Interviewer: Our target is the DUF6140 family protein from Bacteroidales, and the binder is an antibody Fv, VH plus VL.
Target: MALFKVSVIRSYRGPSVVIEPGMSVQVSQFQLIDPVCFNGGQSVQDAFMRIYGIDLKKAGLLNVAYLRSERIG
Starting design, VH then VL: VH: QVQLVESGPEMRKPGESLKISCKTSGYNFKFYWMAWVRQLPGKGLQWMGIIYPEEGDTRYHPSVQGHVTMSTDSSLTTAYLQWSSLKASDTGIYYCARDYDTFSYSSRLESWGQGTLVTVSS VL: DIQLTQSPDSLAVSLGERATINCKSSQSVYSSEYNLNLLAWYQHKSGQPPKLLFFWDNVRYSGVSDRFSGSGSGTDFTLTIDNLQAEDVALYYCQHGLTTPSNFGQGTKLEIK

Modelled complex:
């Protein structure tokens, strides 16, 4: 089981969503595949909704232009 | 800042062994793929292989499989490339390069060592 | 294995003009899982290590001049250098990351005419 830190790397300011560098979540998965891309990024989507109340998919932000995954465990 | 510092130039005769190194700093060594890339005289860049230090997953280009060995020492944050028996055709410049991704390999080689010149001649 | 063929092998371009370098893959480098083409471009100047210019076919690496642009469609990829400068004299390589071996193209030598 690998542990990933998924961080915002680019600011976005939209009508109902704001993200900024410094925001991050942690997700676990067995696959050494970018959590942002694996299984439609569902674990990252769920974690951002849970931690920040942000729907990344709806805002079009669930992608590698805004998010970087780094393995930490 | 990410740094990759390779060992110095080497001169050897055919049949001799050699181990060159790539000392790293400024990032979490064990979670990043390390690539080795060479340039033989008059040739372009050739991908030789990659190693993932934490899990030891190692993949070689078929043309060097069985001829070279890649390894790491995470306590020294150092990657190694070694030959048990050098050939004259191994003469060239050998680069280490770190991939951006800490998961599957994506061939985004952001940081490079300065290159190690290896000369193999009688 | 996926092979990359660059064209031309060499070109000479006048200062201030446009240089175009092509890279063709023998098969797709598109990752359906990442929804990206796993193709990168590098500049290699004599006496220096290679430098990353572009990744995922068209994403510029930090610090790379906006005179450079990358694009691709299917198996055909292009690196374009506008307003050519003397400092752009180098070898240029494409590389794929879809499978191992992650081969480079054979390289394209760019010179000032």
């Amino acid at each position: 089981m690998a542990l990933f830190k998924v961080s915002v790397i680019r600011s976005y300011r939209g009508p109902s969503v704001v993200i900024e560098p410094g925001m991050s979540v942690q997700v676990s998965q067995f696959q050494l595949i970018d959590p942002v891309c694996f299984n439609g990024g569902q674990s990252v989507q769920d974690a951002f909704m849970r931690i920040y109340g942000i729907d990344l998919k709806k805002a079009g932000l669930l992608n590698v232009a805004y998010l970087r995954s780094e393995r930490i465990g | 800042q990410v740094q990759l510092v390779e060992s110095g130039p080497e001169m050897r005769k055919p049949g001799e062994s050699l181990k060159i190194s790539c000392k790293t700093s400024g990032y979490n060594f064990k979670f990043y793929w390390m690539a080795w890339v060479r340039q033989l005289p008059g040739k372009g860049l050739q991908w030789m292989g990659i190693i993932y230090p934490e899990e030891g997953d190692t993949r070689y280009h078929p043309s060097v499989q069985g001829h070279v060995t890649m390894s790491t020492d995470s306590s020294l944050t150092t990657a190694y490339l070694q030959w048990s028996s050098l050939k004259a055709s191994d003469t060239g410049i050998y680069y280490c390069a770190r991939d951006y991704d800490t998961f599957s390999y994506s061939s985004r080689l952001e940081s490079w060592g300065q290159g190690t010149l290896v000369t193999v001649s009688s | 294995d996926i092979q990359l063929t660059q064209s031309p092998d060499s070109l000479a371009v006048s200062l201030g003009e446009r240089a175009t370098i092509n890279c063709k893959s023998s098969q797709s480098v598109y990752s359906s899982e990442y929804n990206l083409n796993l193709l990168a471009w590098y500049q290699h100047k004599s006496g220096q290590p290679p430098k990353l210019l572009f990744f995922w076919d068209n994403v510029r690496y930090s610090g790379v001049s906006d005179r450079f642009s990358g694009s691709g469609s299917g198996t055909d990829f292009t690196l374009t250098i506008d307003n050519l400068q003397a400092e752009d004299v180098a070898l240029y390589y494409c590389q794929h990351g879809l499978t191992t071996p992650s081969n480079f193209g054979q390289g394209t030598k760019l010179e000032i005419k």
How does that starting design sit?

Designer: Mostly on its VH, with residues numbered straight along each chain. In CDR-H3, Tyr100 packs on target Arg68 and hydrogen-bonds to it through both backbone and side chain. Thr102 packs on target Glu70 and Arg71, and Phe103 covers Phe4, Leu32, Ile33, Asp34 and Ser69. In CDR-H1, Phe31 packs on Arg71, Ile72 and Gly73, while Tyr32 hydrogen-bonds to Glu70. In CDR-H2, Tyr52 and Glu55 both hold Arg71. The VL adds Glu33, Tyr34 and Trp56 against Ile33, Asp34, Cys37 and Val64. These complexes are modelled, and every verdict on binding is computed from them, not measured; whether any design really binds is unknown.

Interviewer: Is it true, as my colleague thinks, that the VH Tyr32Phe+Tyr100Ser variant binds the target more poorly than the working design?

Designer: Yes, your colleague is right: the prediction is far weaker binding, so the working design stays. Tyr32 loses the hydroxyl behind its hydrogen bond to Glu70, and Ser100 has no ring to lay on Arg68. The model no longer settles on a reliable placement, probably because both anchors are weakened together.

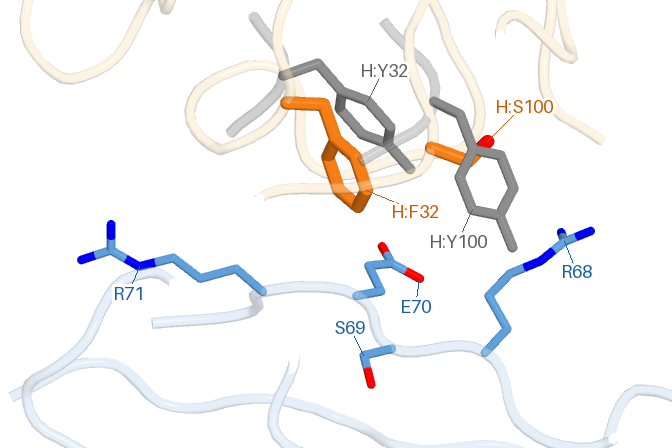
VH Tyr32Phe and Tyr100Ser, old side chains gray and new ones orange, with target Arg68, Ser69, Glu70 and Arg71 in blue. The close-ups each come from a single predicted structure, whose polar contacts are dashed; a bond that most other predictions lack is treated as absent in the text.

Interviewer: Next round: VH Thr102Gln+VL Val59Ile. Does the binder attach to the target better than before?

Designer: No, it is predicted to attach less well, and neither mutation is kept. Yet Gln102 repeats threonine's contacts with Glu70 and Arg71, and Ile59, in CDR-L2, newly packs on Val64 and Ala65. The trouble may lie elsewhere: VH Glu55 loses its salt bridge with Arg71, and VH Arg108 comes close to Arg68, positive against positive. A new salt bridge from VH Glu110 to Arg68 doesn't make up for it.

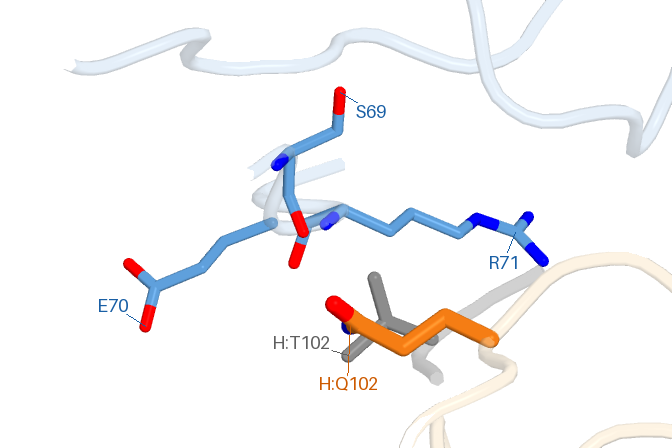
VH Thr102Gln beside target Ser69, Glu70 and Arg71.

Interviewer: Would VH Phe31His+Tyr52Phe+Tyr100Gly+Ser104Asn be considered an affinity-maturing change?

Designer: No, it is predicted to erode affinity badly, and all four are dropped. Phe31 had packed on Arg71, Ile72 and Gly73, Tyr52 had hydrogen-bonded to Arg71, and Ser104 had paired backbone to backbone with Leu32. No trustworthy pose remains. Gly100 has no side chain to pack on Arg68, which probably contributes, but the four can't be separated.

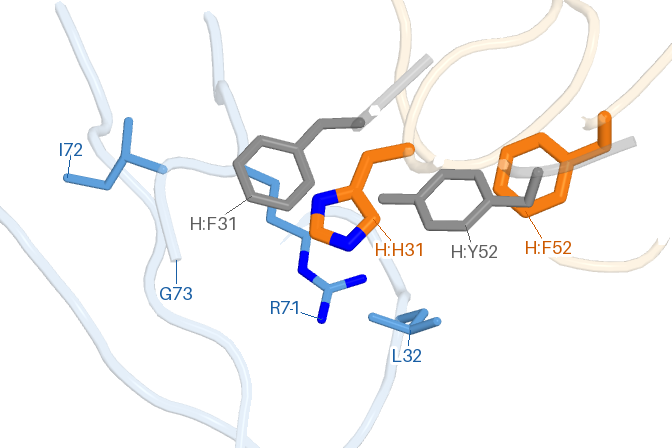
VH Phe31His and Tyr52Phe near target Leu32, Arg71, Ile72 and Gly73.

Interviewer: Is the binder improved by VH Tyr52His+Thr102Gln+Arg108Ala, together with VL Val59Ile?

Designer: It appears so, and by a large predicted margin. All four mutations are carried forward. His52 gives up the hydrogen bond to Arg71, but VH Glu54 now forms a salt bridge with that arginine in place of Glu55. Gln102 keeps its contacts, and Ile59 packs on Ala65. Two of these mutations did poorly as a pair, so the difference comes with His52 and Ala108. Removing a positive charge from near Arg68 may be part of it, though no round tests that alone.

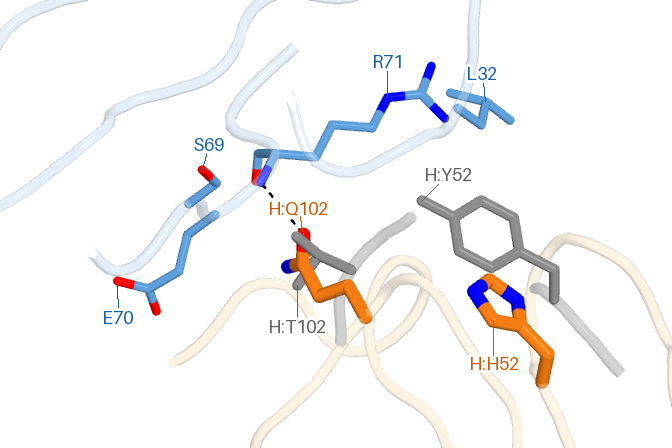
VH Tyr52His and Thr102Gln around target Leu32, Ser69, Glu70 and Arg71.

Interviewer: I'm working through a panel: does VH Glu55Gln+Arg98Tyr with VL Leu36Ser+Ile59Met make the binder stick better?

Designer: No, the prediction is much worse binding, and the working design stands. In CDR-L1, Leu36 packs on Val64; Ser36 doesn't, plausibly because it is small and polar. Met59 keeps Ala65 and adds Arg10. Gln55 loses only a glancing touch on Leu32. Tyr98 removes a positive charge near Arg68, which ought to help, so the contacts don't explain everything.

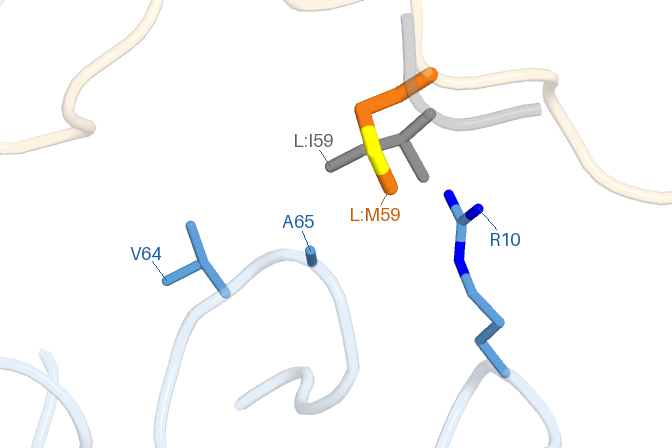
VL Ile59Met beside target Arg10, Val64 and Ala65.

Interviewer: My colleague thinks VH Tyr100Asn+Phe103Val binds more poorly than the working design. Is that true?

Designer: Yes, far more poorly, according to the prediction; both are rejected. In the working design, Tyr100 packs on Arg68 and bonds to it through its backbone, while Phe103 packs on Phe4, Ile33, Asp34, Pro35 and Ser69. With Asn and Val there, the pose is no longer dependable. Two aromatic rings are gone from the middle of CDR-H3, and that loss of surface is the likely reason.

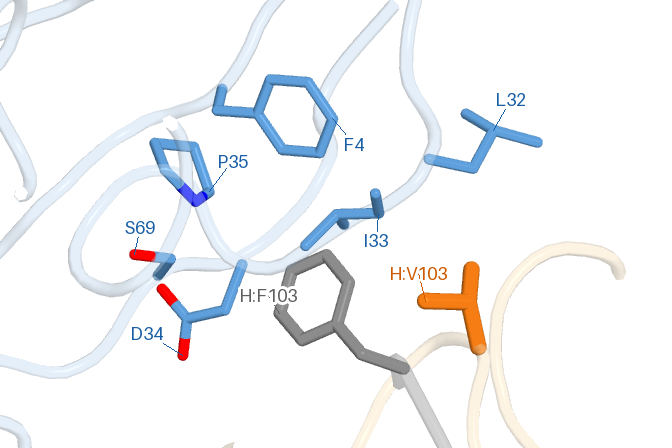
VH Phe103Val, laid onto the earlier design's pose, with target Phe4, Leu32, Ile33, Asp34, Pro35 and Ser69.

Interviewer: After VH Arg98Leu+Gln102Trp and VL Trp56Leu+Ile59Phe, does the binder attach better than before?

Designer: No, much less well, the model predicts, so none is kept. Trp102 leaves Glu70 and spreads over Phe4, Leu32, Ile33 and Asp34, still touching Arg71. It lacks glutamine's amide, which may be why the hydrogen bond to Arg71's backbone goes. Tyr32's bond to Glu70 goes too. In the VL, Leu56 still packs on Val64 and Phe59 gains it, so the light chain's contacts give little clue.

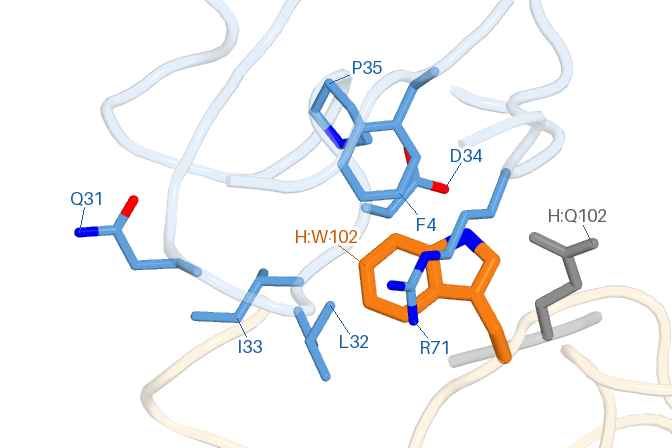
VH Gln102Trp among target Phe4, Gln31, Leu32, Ile33, Asp34, Pro35 and Arg71.

Interviewer: Would VH Phe29Leu+Gln102Asp+Ser104Thr with VL Ile59Val count as affinity-maturing?

Designer: No, affinity is predicted to fall sharply, and the working design is unchanged. Asp102 only grazes Arg71, losing its hold on Glu70 and the hydrogen bond. A negative side chain beside negative Glu70 is a likely problem. Val59 keeps Ala65 and adds Val64, while positions 29 and 104 touch nothing steadily before or after.

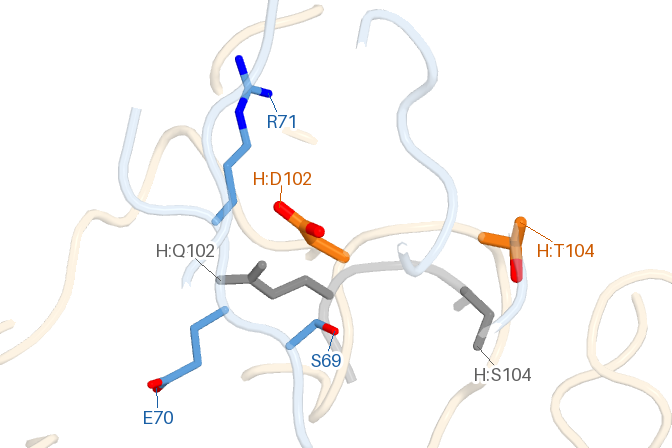
VH Gln102Asp and Ser104Thr near target Ser69, Glu70 and Arg71.

Interviewer: Is this binder improved by VH Gln102Ser+Ala108Arg and VL Ile59Gln?

Designer: It appears not; predicted binding worsens greatly, and all three are discarded. Ser102 is shorter than glutamine, Arg108 restores the starting residue and its positive charge, and Gln59 puts a polar group where isoleucine packed on Ala65. The model finds no convincing pose. Any of the three could contribute, and this round can't say which.

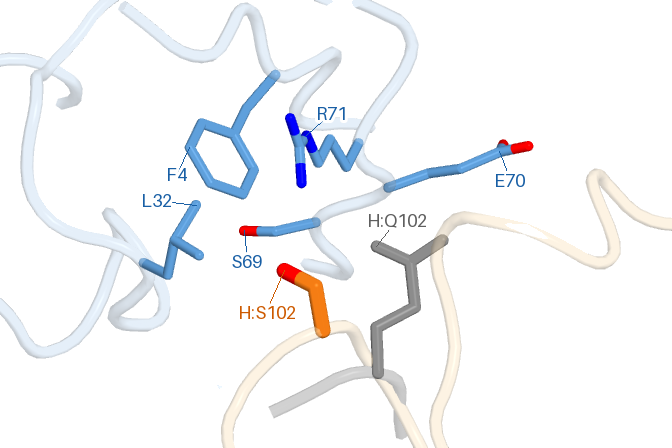
VH Gln102Ser with target Phe4, Leu32, Ser69, Glu70 and Arg71.

Interviewer: What about VH Phe103Leu+VL Tyr34Asp: does that make the binder stick better?

Designer: No, it is predicted to make binding much worse, so neither stays. Leu103 still reaches Phe4, Ile33 and Asp34 and gains Leu32, but loses Pro35 and Ser69. In CDR-L1, Tyr34 had packed on Cys37, and Asp34 has no steady contact. A small charged residue is probably a poor replacement for that ring.

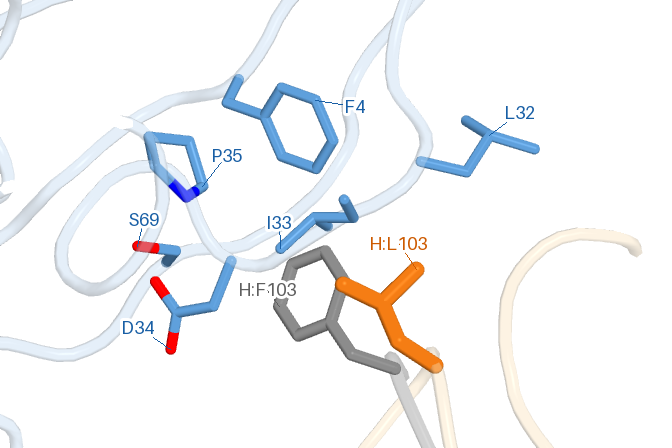
VH Phe103Leu against target Phe4, Leu32, Ile33, Asp34, Pro35 and Ser69.

Interviewer: Is my colleague right that VH Asp99Asn+VL Glu33Ser binds more poorly than the working design?

Designer: No, it is predicted to bind more strongly, and both mutations join the working design. The contacts hardly show why. VH position 99 touches nothing steadily before or after, and VL position 33 goes from grazing Ile33 and Cys37 to grazing Cys37 alone. Both changes remove a negative charge, but whether that matters is open.

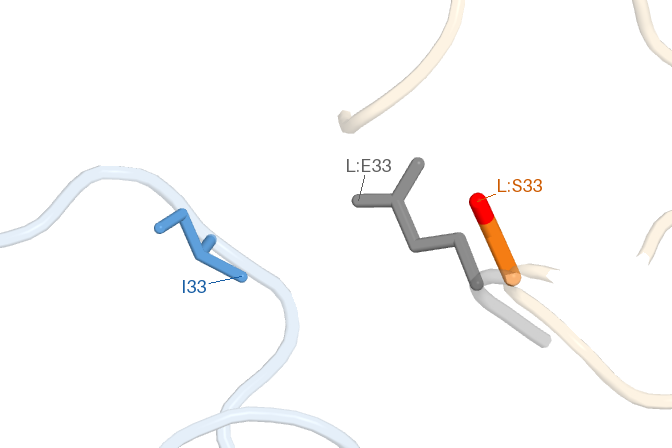
VL Glu33Ser beside target Ile33.

Interviewer: After VH Phe31Trp+Arg98Asp+Phe103Trp and VL Leu36Tyr, is attachment better than before?

Designer: No, the prediction is far worse, and all four are dropped. Trp31 keeps Phe31's contacts, Trp103 trades Pro35 for Leu32, and Tyr36 still packs on Val64. What disappears is polar: Tyr32's hydrogen bond to Glu70 and Glu54's salt bridge with Arg71. Losing those probably hurts, though the round doesn't show which mutation is responsible.

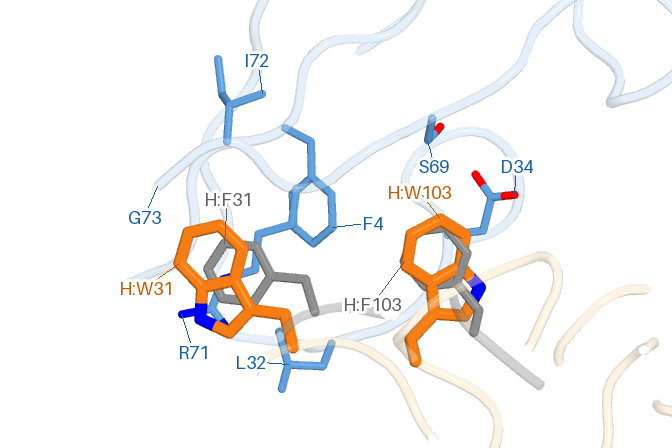
VH Phe31Trp and Phe103Trp with target Phe4, Leu32, Asp34, Ser69, Arg71, Ile72 and Gly73.

Interviewer: Would you call VH Trp33Phe+Gln102Thr with VL Ser33Glu+Ile59Val affinity-maturing?

Designer: No, it is predicted to erode affinity heavily, so the working design holds. Thr102 now only grazes Arg71, although threonine made full contacts there in the starting design. VL Trp56 also loses Val64. Those losses fit the result. Val59 still packs on Ala65, Glu33 merely grazes Cys37, and VH position 33 has no steady contact either way.

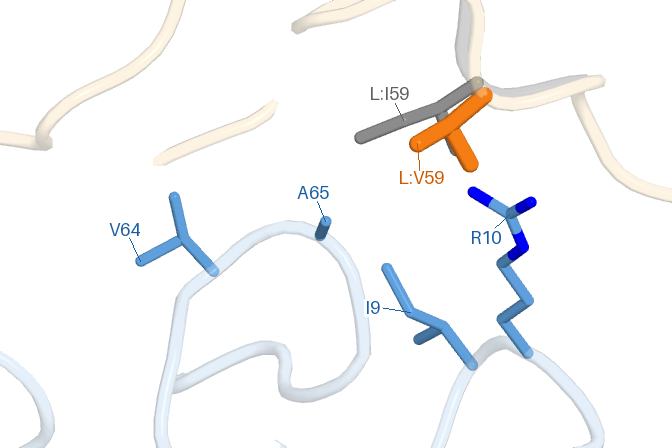
VL Ile59Val near target Ile9, Arg10, Val64 and Ala65.

Interviewer: Is the binder improved by VH Tyr32Phe+Tyr100Phe+Phe103Gln?

Designer: It appears not; binding is predicted to drop a long way, and nothing is carried over. Phe32 can't make tyrosine's hydrogen bond to Glu70, Phe100 keeps the ring but not the hydroxyl, and Gln103 sets a polar chain against Phe4, Ile33 and Pro35. That last mismatch is a plausible cause, but the pose is too uncertain to divide the blame.

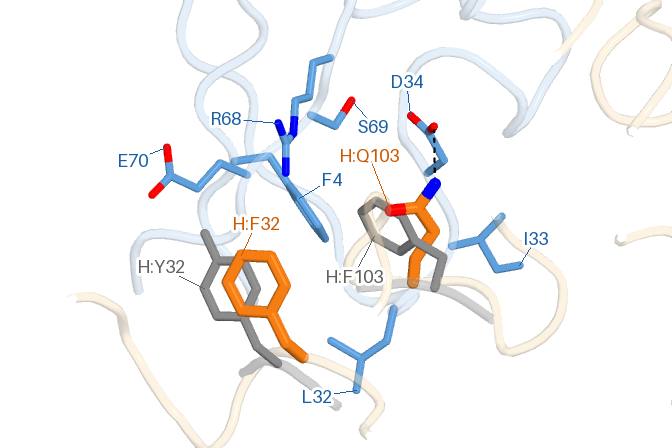
VH Tyr32Phe and Phe103Gln with target Phe4, Leu32, Ile33, Asp34, Arg68, Ser69 and Glu70.

Interviewer: Does VH Asn28Tyr+Tyr100Asp make the binder stick better to the target?

Designer: No, much worse, by the prediction, and both are rejected. Asn28, in CDR-H1, had only grazed Arg71 and Ile72. Asp100 offers Arg68 an opposite charge but no ring to pack on it, and the charge evidently doesn't compensate in the model. Again no dependable pose emerges.

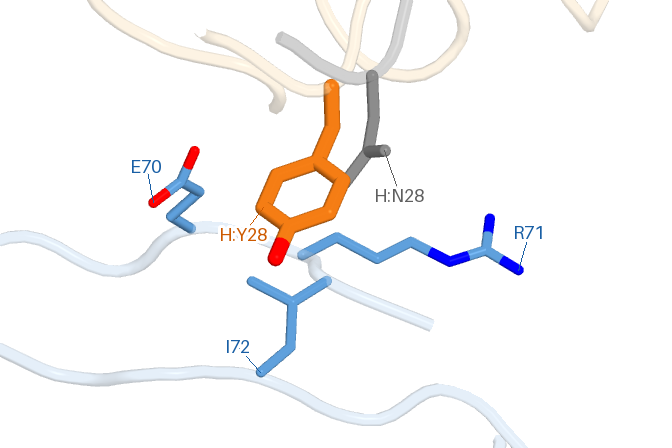
VH Asn28Tyr beside target Glu70, Arg71 and Ile72.

Interviewer: My colleague expects VH Trp33Phe with VL Leu36Met+Asp57Ala to bind more poorly than the working design. True?

Designer: No, the prediction is stronger binding, and all three are kept. Met36 still packs on Val64 and now reaches Ala65 as well, and that extra apolar contact may help. Phe33 in the VH and Ala57 in CDR-L2 have no steady contact, so their share is unclear.

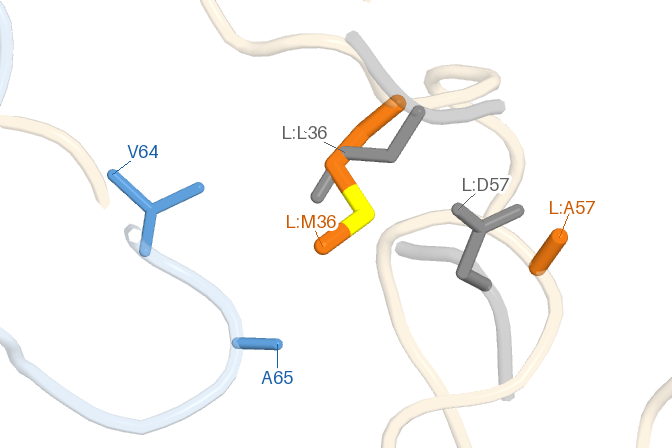
VL Leu36Met and Asp57Ala near target Val64 and Ala65.

Interviewer: Which design is best overall?

Designer: This one, predicted to bind far better than the start, VH then VL: VH: QVQLVESGPEMRKPGESLKISCKTSGYNFKFYFMAWVRQLPGKGLQWMGIIHPEEGDTRYHPSVQGHVTMSTDSSLTTAYLQWSSLKASDTGIYYCARNYDQFSYSSALESWGQGTLVTVSS VL: DIQLTQSPDSLAVSLGERATINCKSSQSVYSSSYNMNLLAWYQHKSGQPPKLLFFWANIRYSGVSDRFSGSGSGTDFTLTIDNLQAEDVALYYCQHGLTTPSNFGQGTKLEIK

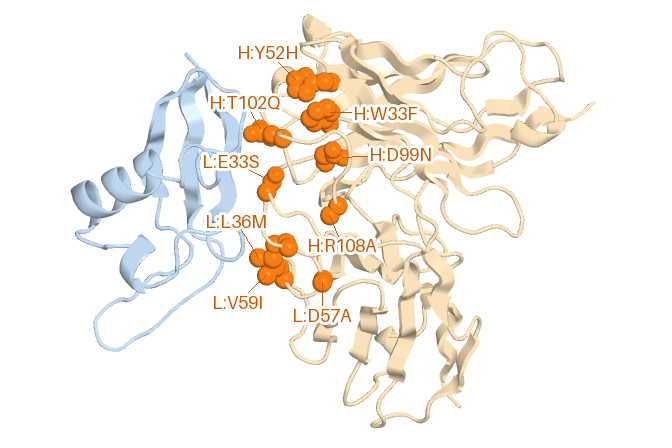
The whole final complex, target pale blue and binder pale orange, with side chains that differ from the start as orange spheres.

Interviewer: So what does this target want from a binder?

Designer: The predictions favor a VH-led interface, though every round combines mutations, so these lessons are tentative.

Keep tyrosine at VH 100, over Arg68: Ser, Gly, Asn, Phe and Asp all sit in variants that fall far behind. Keep phenylalanine at 103, against the patch around Phe4, Ile33 and Asp34; Val, Leu, Trp and Gln fare no better. Keep Tyr32 for Glu70 and Phe31 for Arg71, Ile72 and Gly73. At 102, glutamine suits Glu70 and Arg71, while Trp, Asp, Ser and a return to Thr all appear in losing sets. Glu54 and Glu110 supply negative charge for Arg71 and Arg68.

On the VL, Val64 and Ala65 favor apolar side chains: Met36, Trp56 and Ile59, with Tyr34 alongside on Cys37 and Val64. Avoid small polar or charged residues there.

Be wary of extra positive charge near Arg68, but don't make it a rule: Arg98 sits close by, and every set replacing it does worse.